# Reshaping a minibinder against an ATP-dependent DNA ligase-like protein

The target, an ATP-dependent DNA ligase-like protein from Hyphomicrobiales, or possibly one domain of it: MKWDGYRIAVHLNNGVARIITRGGHDWTHRFPGIEDAAKRLGVGTAILDGEAVVLDEEGRPDFGKLQNSLGGRGGKLPAGNAIMFAFDLLYFDGHDIRSMELTARRYFLESLLKNEEGAIRRKHPIGAACRIAP

The starting 75-residue minibinder: DEEDDAPSAQERRARRWIAISARYVEEEGSSRRARRRTYRTLLEVAEIVRSLGASASTRRQARRILRRSRRRLLQ

Predicted complex (target, then binder):
């Protein structure tokens, strides 16, 4: 099975961003580019769901490059070149929106990521599955 | 509605919810299922706008969008 990256949730709360893996681990320090981009989203609170990846020269996710950037298997070094492909928005501007249909949540996500070419990018609904980080 | 002085932070937040919802409604799918999903989303947005303490004019705008969505659902 081929993996593209690690499944992550980005929690933004009044200027503080945290990056949480699917297993509940805080990996904020491993993804400084994503952390900085989250702080610039222009909203007080949000929870974004997506995958952290490193892109190859062709712009494709490359899990090996991601692992190398983190300092190898089990590594904890900052991967400054990692970006997030976000595909869902779970919390927006003080409100849990999980009860809304996915299409609606993705439209709110689009509004946050409009004109964004940085470290957090919108992903189309047909994305590859992410490997869950340990 | 009239131009106001600088809106409060809560009023700005409410207007943002409405603006995003209005664009979502414009791009909804044409099926009855899609229209139903849109209407349910707008019900939630209208309640959020009210809970933020939005102005009467902003709350009226939210309700107008909701009524338009309901009419489309019934067509």
């Amino acid at each position: 099975m081929k993996w593209d990256g690690y499944r992550i949730a980005v929690h933004l709360n009044n200027g503080v961003a945290r990056i949480i893996t699917r297993g509940g681990h805080d990996w904020t320090h491993r993804f400084p580019g994503i952390e900085d981009a989250a702080k610039r989203l222009g909203v007080g609170t949000a929870i974004l769901d997506g995958e952290a990846v490193v892109l190859d020269e062709e712009g494709r996710p490359d899990f090996g490059k991601l692992q190398n950037s983190l300092g190898g298997r089990g590594g904890k070094l900052p991967a400054g070149n990692a970006i997030m492909f976000a595909f869902d928005l779970l919390y927006f501007d003080g409100h849990d929106i999980r009860s809304m249909e996915l299409t609606a949540r993705r439209y709110f996500l689009e509004s946050l990521l409009k004109n964004e070419e940085g470290a957090i990018r919108r992903k189309h609904p047909i994305g590859a599955a992410c490997r869950i980080a340990p | 509605d009239e131009e106001d002085d600088a809106p409060s932070a809560q009023e700005r937040r409410a207007r943002r919810w409405i603006a995003i919802s209005a664009r979502y409604v414009e791009e909804e799918g044409s099926s009855r299922r899609a229209r139903r999903r849109t209407y349910r989303t707008l019900l939630e947005v209208a309640e959020i706008v009210r809970s933020l303490g939005a102005s009467a004019s902003t709350r009226r705008q939210a309700r107008r969008i909701l009524r338009r969505s309901r009419r489309r659902l019934l067509q």

The site on the target comprised a helical face bearing Ala104, Tyr107, Phe108 and Ser111, the strand residue Phe92, and a loop running from Asp93 to Glu101. The binder laid its first helix across the aromatic residues, while its second followed the loop.

All structures and binding changes here were computed, and none was observed experimentally. Each variant carried substitutions in the binder and was compared with the baseline, the best design up to that point.

## Variant 1

The variant with Trp17 to Tyr and Ser21 to Gly was predicted to bind far less tightly than the baseline. Tyr17 hydrogen-bonded to the backbone of target Phe92 but lacked the indole's reach to His95 and Ile97 and its hydrogen bond to Asp93. Binder Arg13 also lost its bond to that aspartate's backbone. Ser21 had only grazed the target, though glycine may have loosened the first helix.

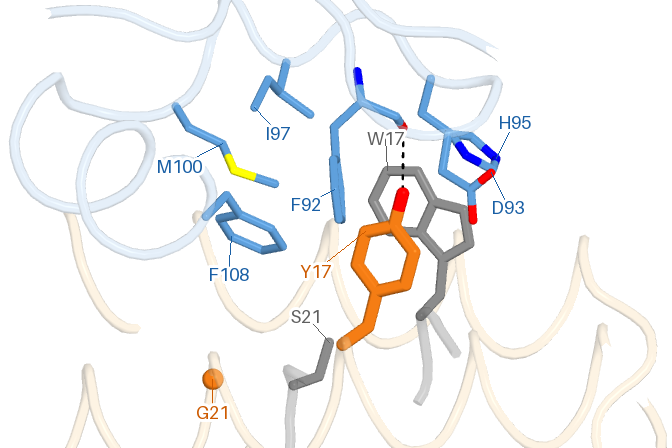
Trp17 to Tyr and Ser21 to Gly near target Phe92, Asp93 and Phe108, with old side chains gray, new ones orange and target residues blue. Each close-up shows one of several predicted models, with close polar atoms joined by dashes; the text counts only contacts that most of the models share.

## Variant 2

Introduced together, Arg13 to Ser, Arg16 to Asp, Ile20 to Phe and Tyr24 to Phe produced a large predicted loss in binding. No reliable pose emerged. The arginines had engaged target Asp93 and Gly42, and Ile20 had nestled against Phe92, Phe108 and Ser111, so much of the first helix's binding face changed at once.

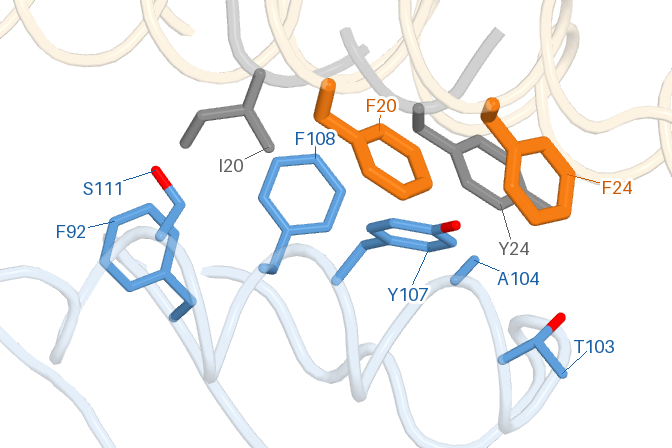
Ile20 to Phe and Tyr24 to Phe beside target Phe92, Tyr107 and Phe108.

## Variant 3

Here is what Tyr24 to Phe and Arg37 to Lys did: they lowered the predicted affinity. Phe24 still lay against target Ala104 and Tyr107, and Lys37, on the second helix, formed a salt bridge with target Glu101. These contacts did not explain the decline.

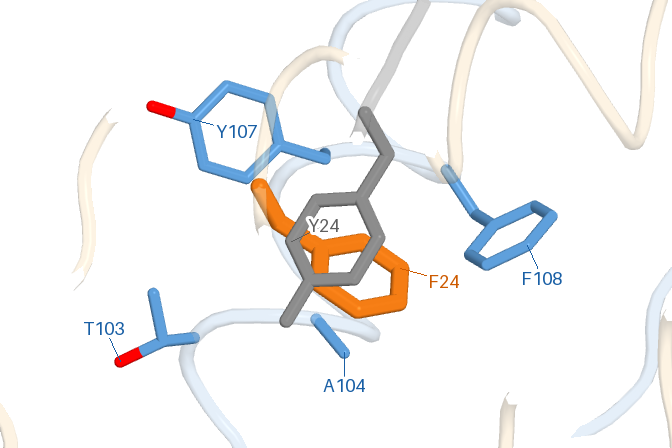
Tyr24 to Phe beside target Ala104 and Tyr107.

## Variant 4

I'd call the combination of Arg13 to Gln, Ile20 to Thr, Arg23 to Ile and Glu27 to Lys a heavy loser for predicted binding. The binder shifted, and both position 13 and Trp17 lost their polar links to target Asp93. Thr20 hydrogen-bonded to target Ser111 but left Phe92, while Ile23 let go of Tyr107, which Lys27 still held. The new polar contact apparently could not offset the disturbed packing.

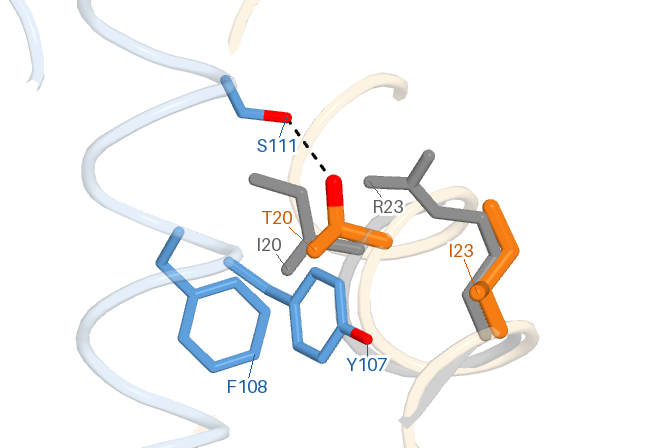
Ile20 to Thr and Arg23 to Ile near target Tyr107, Phe108 and Ser111, with the old binder superposed on the new pose.

## Variant 5

Carrying Arg16 to Gln, Ile20 to Thr, Arg23 to Trp and Glu27 to Asp, the modelled complex appeared far less stable than the baseline. Gln16 traded a hydrogen bond to the backbone of target Gly42 for one to Ser111, and Trp23 and Asp27 both stayed on target Tyr107. Thr20 again gained Ser111 as a polar partner and lost Phe92, suggesting that it was too small and polar for this aromatic patch.

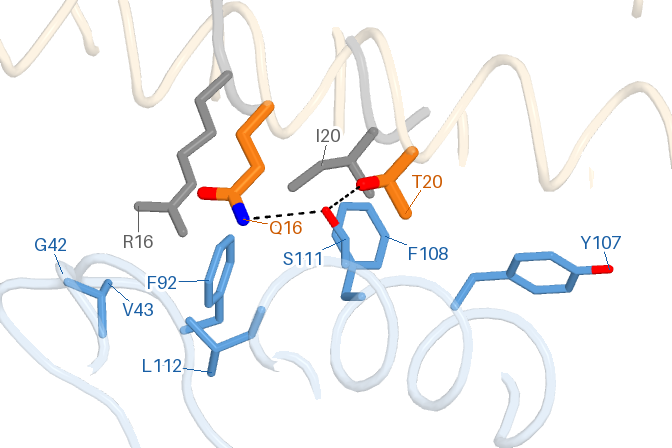
Ile20 to Thr and Arg16 to Gln near target Gly42, Phe92 and Ser111.

## Variant 6

The variant with Trp17 to Ile and Ile20 to Trp was predicted to bind about as tightly as the baseline, which stayed in place. The binder moved: Ile17 touched only target Phe108, Trp20 settled against Ala104 and Tyr107, and binder Arg13 left target Asp93 for the Gly42 backbone. I read this as an alternative fit, with the relocated indole perhaps replacing some lost packing.

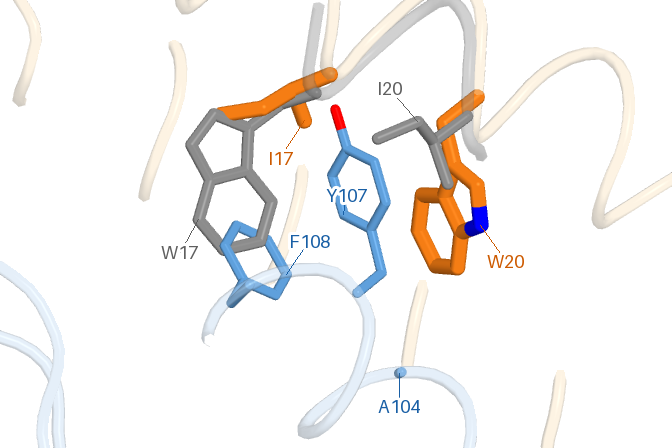
Trp17 to Ile and Ile20 to Trp near target Ala104, Tyr107 and Phe108, with the old binder superposed on the new pose.

## Variant 7

Made together, Arg23 to Pro, Tyr24 to Phe, Glu27 to Gln and Ser51 to Gln produced a loss in computed binding. Target Tyr107 kept contact with Pro23 but lost it with positions 24 and 27, including the hydrogen bond from Glu27. Position 51 still only brushed target His95. Proline, lacking a backbone NH, may have distorted the first helix.

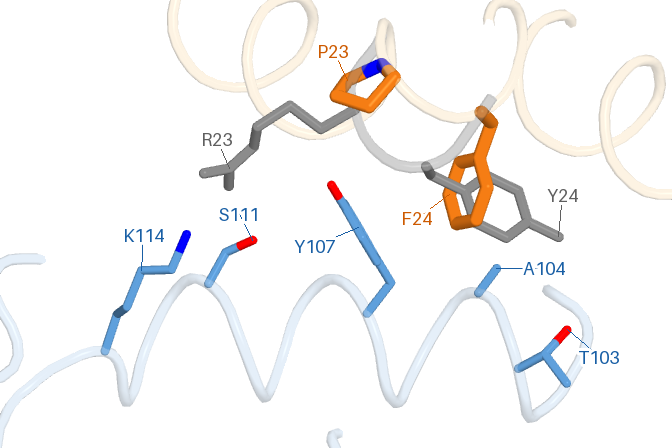
Tyr24 to Phe and Arg23 to Pro near target Ala104 and Tyr107.

## Variant 8

As for Glu27 to Met and Glu44 to Leu, they left predicted affinity essentially unchanged and were not kept. The glutamates' hydrogen bonds to target Tyr107 and Ser99 disappeared, but Met27 still rested on Tyr107 and Leu44 on Met100. Binder Tyr24 also gained a hydrogen bond to target Thr103. The lost bonds therefore looked replaceable.

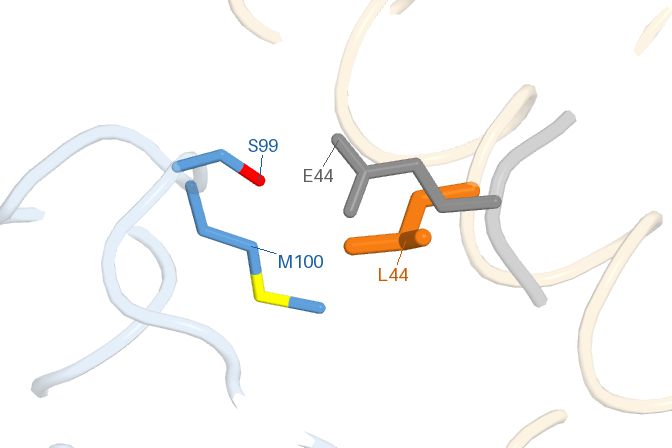
Glu44 to Leu beside target Ser99 and Met100.

## Variant 9

I'd rate Ile20 to Phe, Arg23 to Trp, Tyr24 to Met and Glu27 to Asp a severe setback for predicted binding. The binder could not be placed with confidence. All the original residues had rested on the target's helical face, which the bulkier Phe20 and Trp23 may have crowded, but no single cause could be separated out.

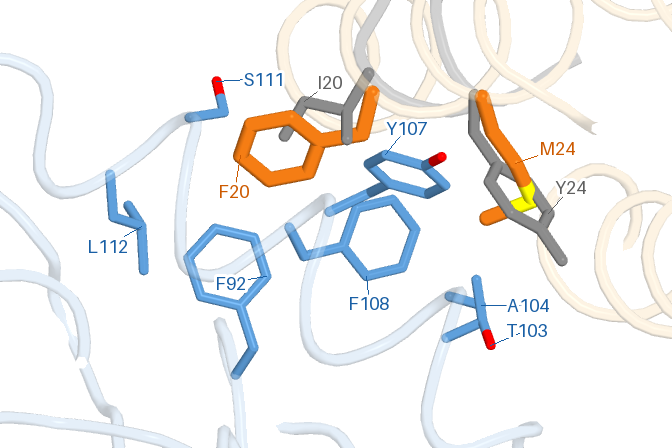
Ile20 to Phe and Tyr24 to Met near target Phe92, Tyr107 and Phe108.

## Variant 10

With Ile20 to Lys and Ile48 to Met, the complex appeared much less stable in the calculation, and its pose was uncertain. Ile48 had leaned on target His95 from the second helix. My stronger suspicion fell on Lys20, since putting a charge between target Phe92 and Phe108 should be costly.

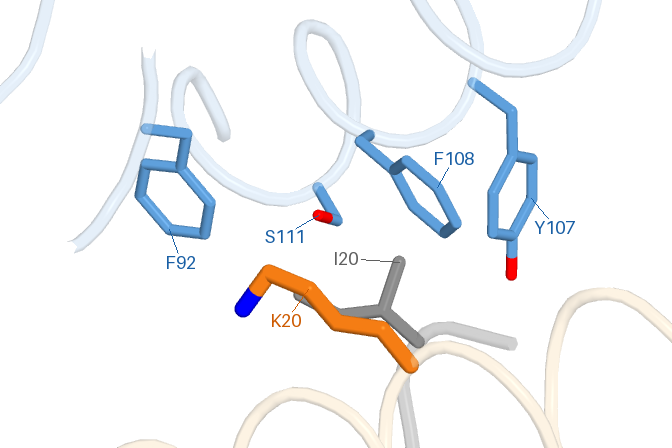
Ile20 to Lys beside target Phe92, Phe108 and Ser111.

## Variant 11

The variant with Arg13 to Ala and Trp17 to Tyr was predicted to bind more tightly, and became the baseline. Ala13 simply rested against target Asp93, whose salt bridge passed to binder Arg16. Tyr17 hydrogen-bonded to the backbone of target Phe92 and packed with Phe92, Ile97 and Phe108. Variant 1 had the same tyrosine without the Ile97 contact, so its value seemed to depend on having Ala13, retaining Ser21, or both.

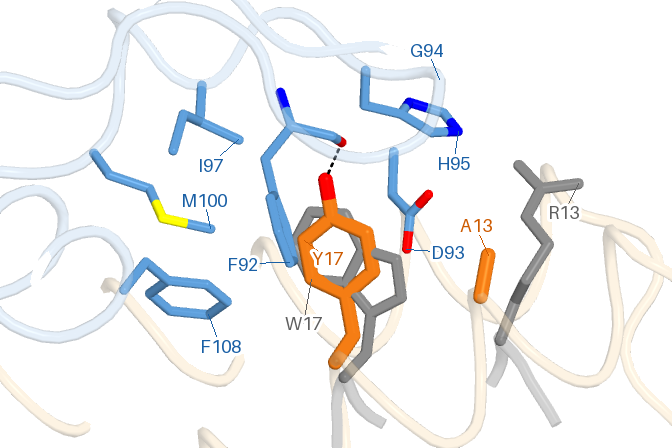
Trp17 to Tyr and Arg13 to Ala near target Phe92, Asp93, Ile97 and Phe108.

## Variant 12

Introduced into this baseline, Glu27 to Lys, Arg37 to Ile, Glu44 to Leu and Ile48 to Pro produced a steep drop in predicted binding. No dependable pose remained. Isoleucine could not reproduce Arg37's salt bridge to target Glu101, and proline may have kinked the second helix where it met target His95.

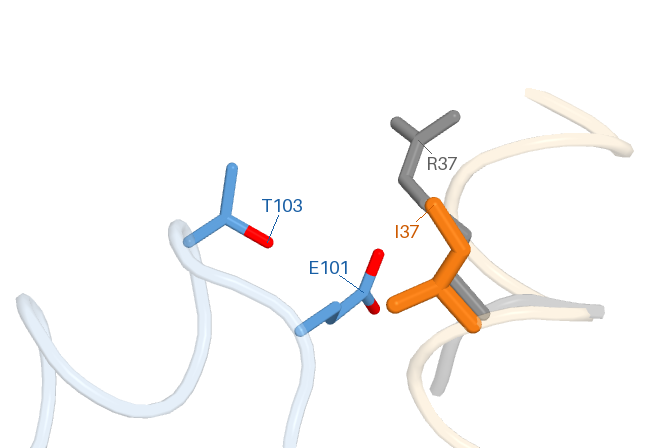
Arg37 to Ile near target Glu101 and Thr103, with the variant superposed on the earlier design's pose.

## Variant 13

Together, Glu2 to Asp, Ala13 to Arg, Ser30 to Gly and Val49 to Ile sharply lowered the expected affinity. Of these positions only 13 touched the target, and the restored arginine met target Asp93 without recovering its salt bridge. Binder Tyr17 lost contact with target Ile97, echoing variant 1. Arg13 may have hindered the tyrosine's seating, although both variants also introduced a glycine.

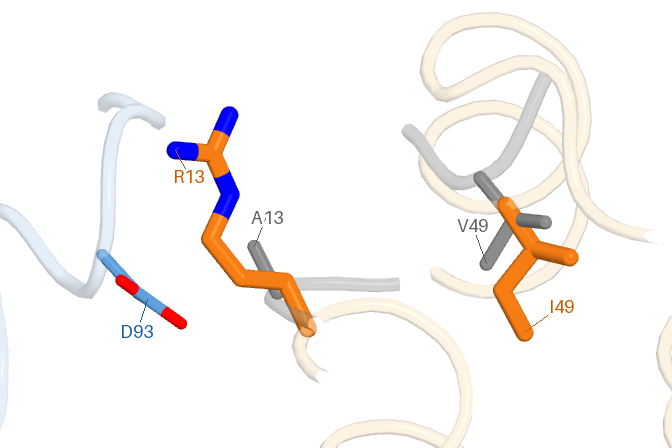
Ala13 to Arg and Val49 to Ile, shown with target Asp93.

## Variant 14

I'd call Ala13 to Tyr with Tyr17 to Val a loser by a wide margin for predicted binding. The placement became unreliable. Valine had neither the ring that packed among target Phe92, Ile97 and Phe108 nor the hydroxyl that reached the backbone, and Tyr13 may have been too bulky beside target Asp93.

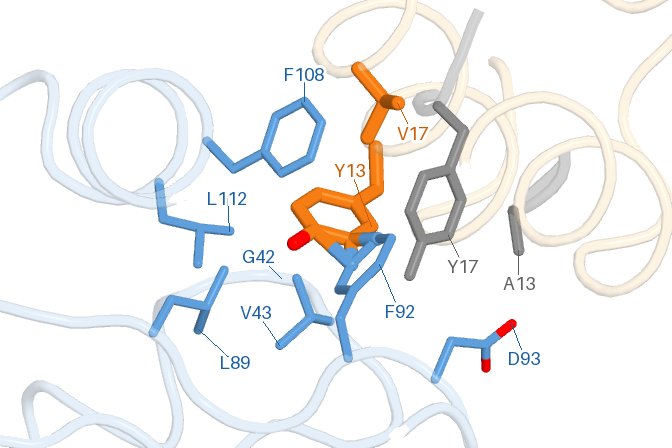
Tyr17 to Val and Ala13 to Tyr near target Phe92, Asp93 and Phe108.

## Variant 15

Carrying Tyr24 to Ile and Ile48 to Val, the modelled complex appeared far less stable than the baseline. Ile24 still met target Ala104 and Tyr107, and Val48 still met His95, so the contacts gave no clear explanation. The smaller side chains may have covered the same partners less fully.

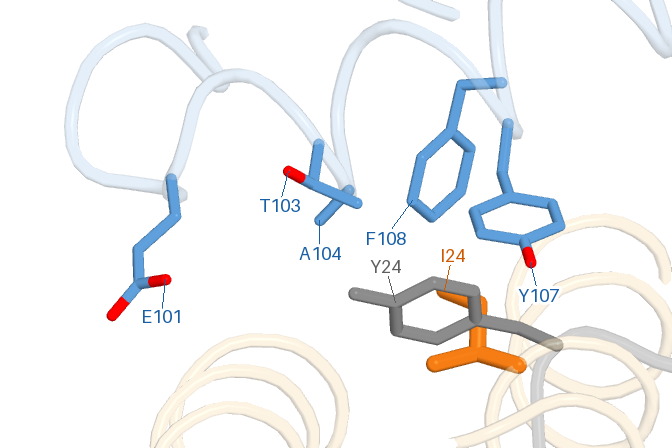
Tyr24 to Ile beside target Ala104, Tyr107 and Phe108.

## Variant 16

The variant with Asp5 to Ala, Arg23 to Asp, Ser51 to Ala and Ser57 to Arg was predicted to bind more tightly, and became the baseline. Asp23 stayed against target Tyr107 without the like-charge encounter that Arg23 had with target Lys114, a plausible but untested source of the gain. Ala51 gave up a hydrogen bond to target His95, while neighboring Leu52 picked up target Gly94. Positions 5 and 57 lay outside the interface.

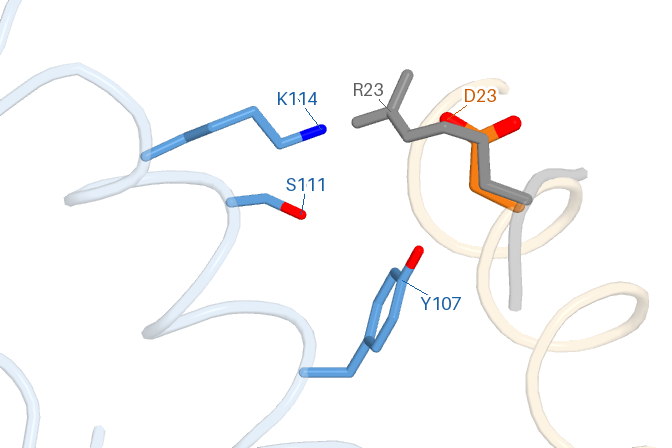
Arg23 to Asp near target Tyr107, Ser111 and Lys114.

## Variant 17

Introduced together, Ile18 to Leu, Glu28 to Ala, Glu44 to Asp and Gln61 to Arg produced a gain in predicted binding, and all were carried forward. Only position 44 touched the target. The shorter Asp44 stayed against target Met100 but lost hydrogen bonds to Ser99 and the Met100 backbone, while binder Arg37 regained its salt bridge with target Glu101. That bridge may have helped, as may the helix-friendly Leu18 and Ala28.

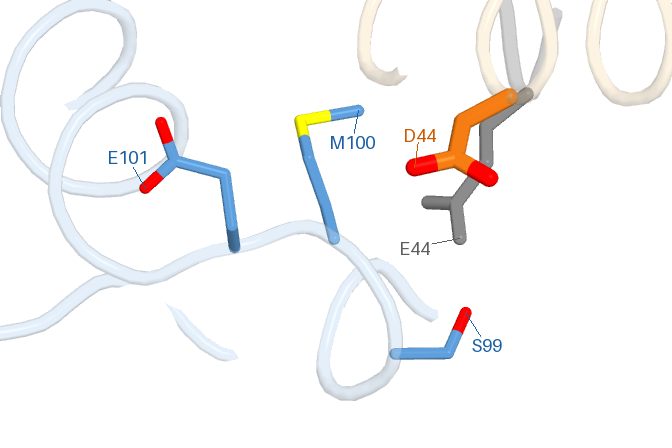
Glu44 to Asp beside target Ser99, Met100 and Glu101.

## Variant 18

Here is what Tyr17 to Lys and Leu52 to Tyr did: they greatly lowered the computed affinity. No convincing pose was found. Tyr17 had been hydrogen-bonding to the backbones of target Phe92 and His95 from a largely hydrophobic niche, probably a poor home for lysine. Tyr52 also added bulk where leucine had met target Gly94.

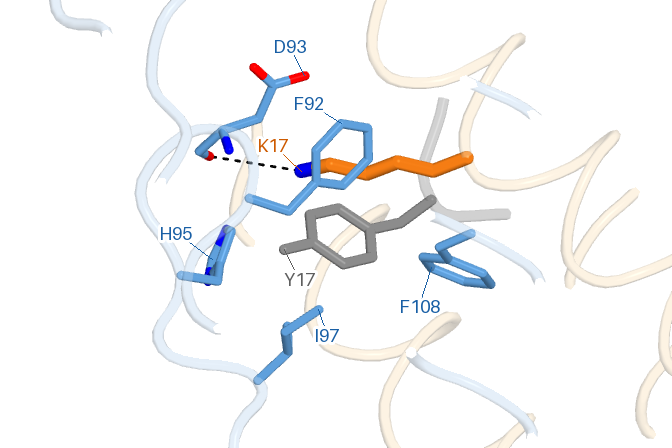
Tyr17 to Lys among target Phe92, His95, Ile97 and Phe108.

## The final design and what the target wants

The best design was variant 17, which also carried the substitutions of variants 11 and 16. It was predicted to bind far better than the starting design, with a confidently modelled interface.

Its sequence: DEEDAAPSAQERAARRYLAISADYVEEAGSSRRARRRTYRTLLDVAEIVRALGASARTRRRARRILRRSRRRLLQ

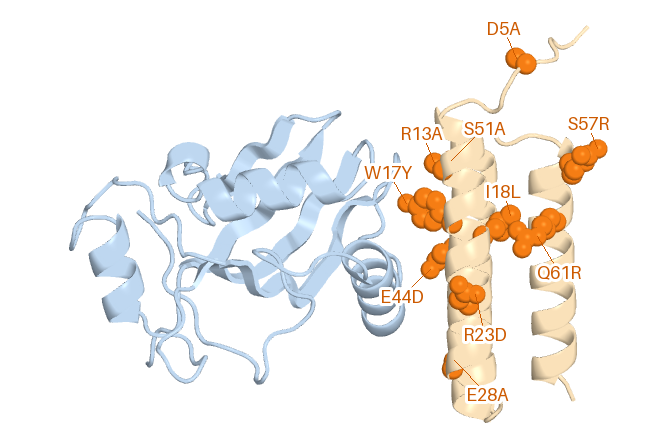
The final complex, with the target pale blue, the binder pale orange and side chains that differ from the start as orange spheres.

Because substitutions always came in groups, individual preferences remained inferences. The predictions favored a hydrophobic center on the binder's first helix: Tyr17 among target Phe92, Ile97 and Phe108, with its hydroxyl reaching the backbone, and Ile20 beside it. Tyr17 fared best with a small residue, alanine, at 13. Against target Tyr107 they favored Tyr24, whose replacement always accompanied a loss, along with aspartate at 23, near target Lys114, and glutamate or methionine at 27.

On the second helix, they favored Arg37 opposite target Glu101, a side chain at 44 that touched Met100 without needing a hydrogen bond, and aliphatic Ile48 and Leu52 against His95 and Gly94. They weighed against lysine at 17 or 20, threonine or phenylalanine at 20, large residues at 13 alongside Tyr17, and proline or glycine within the binding helices.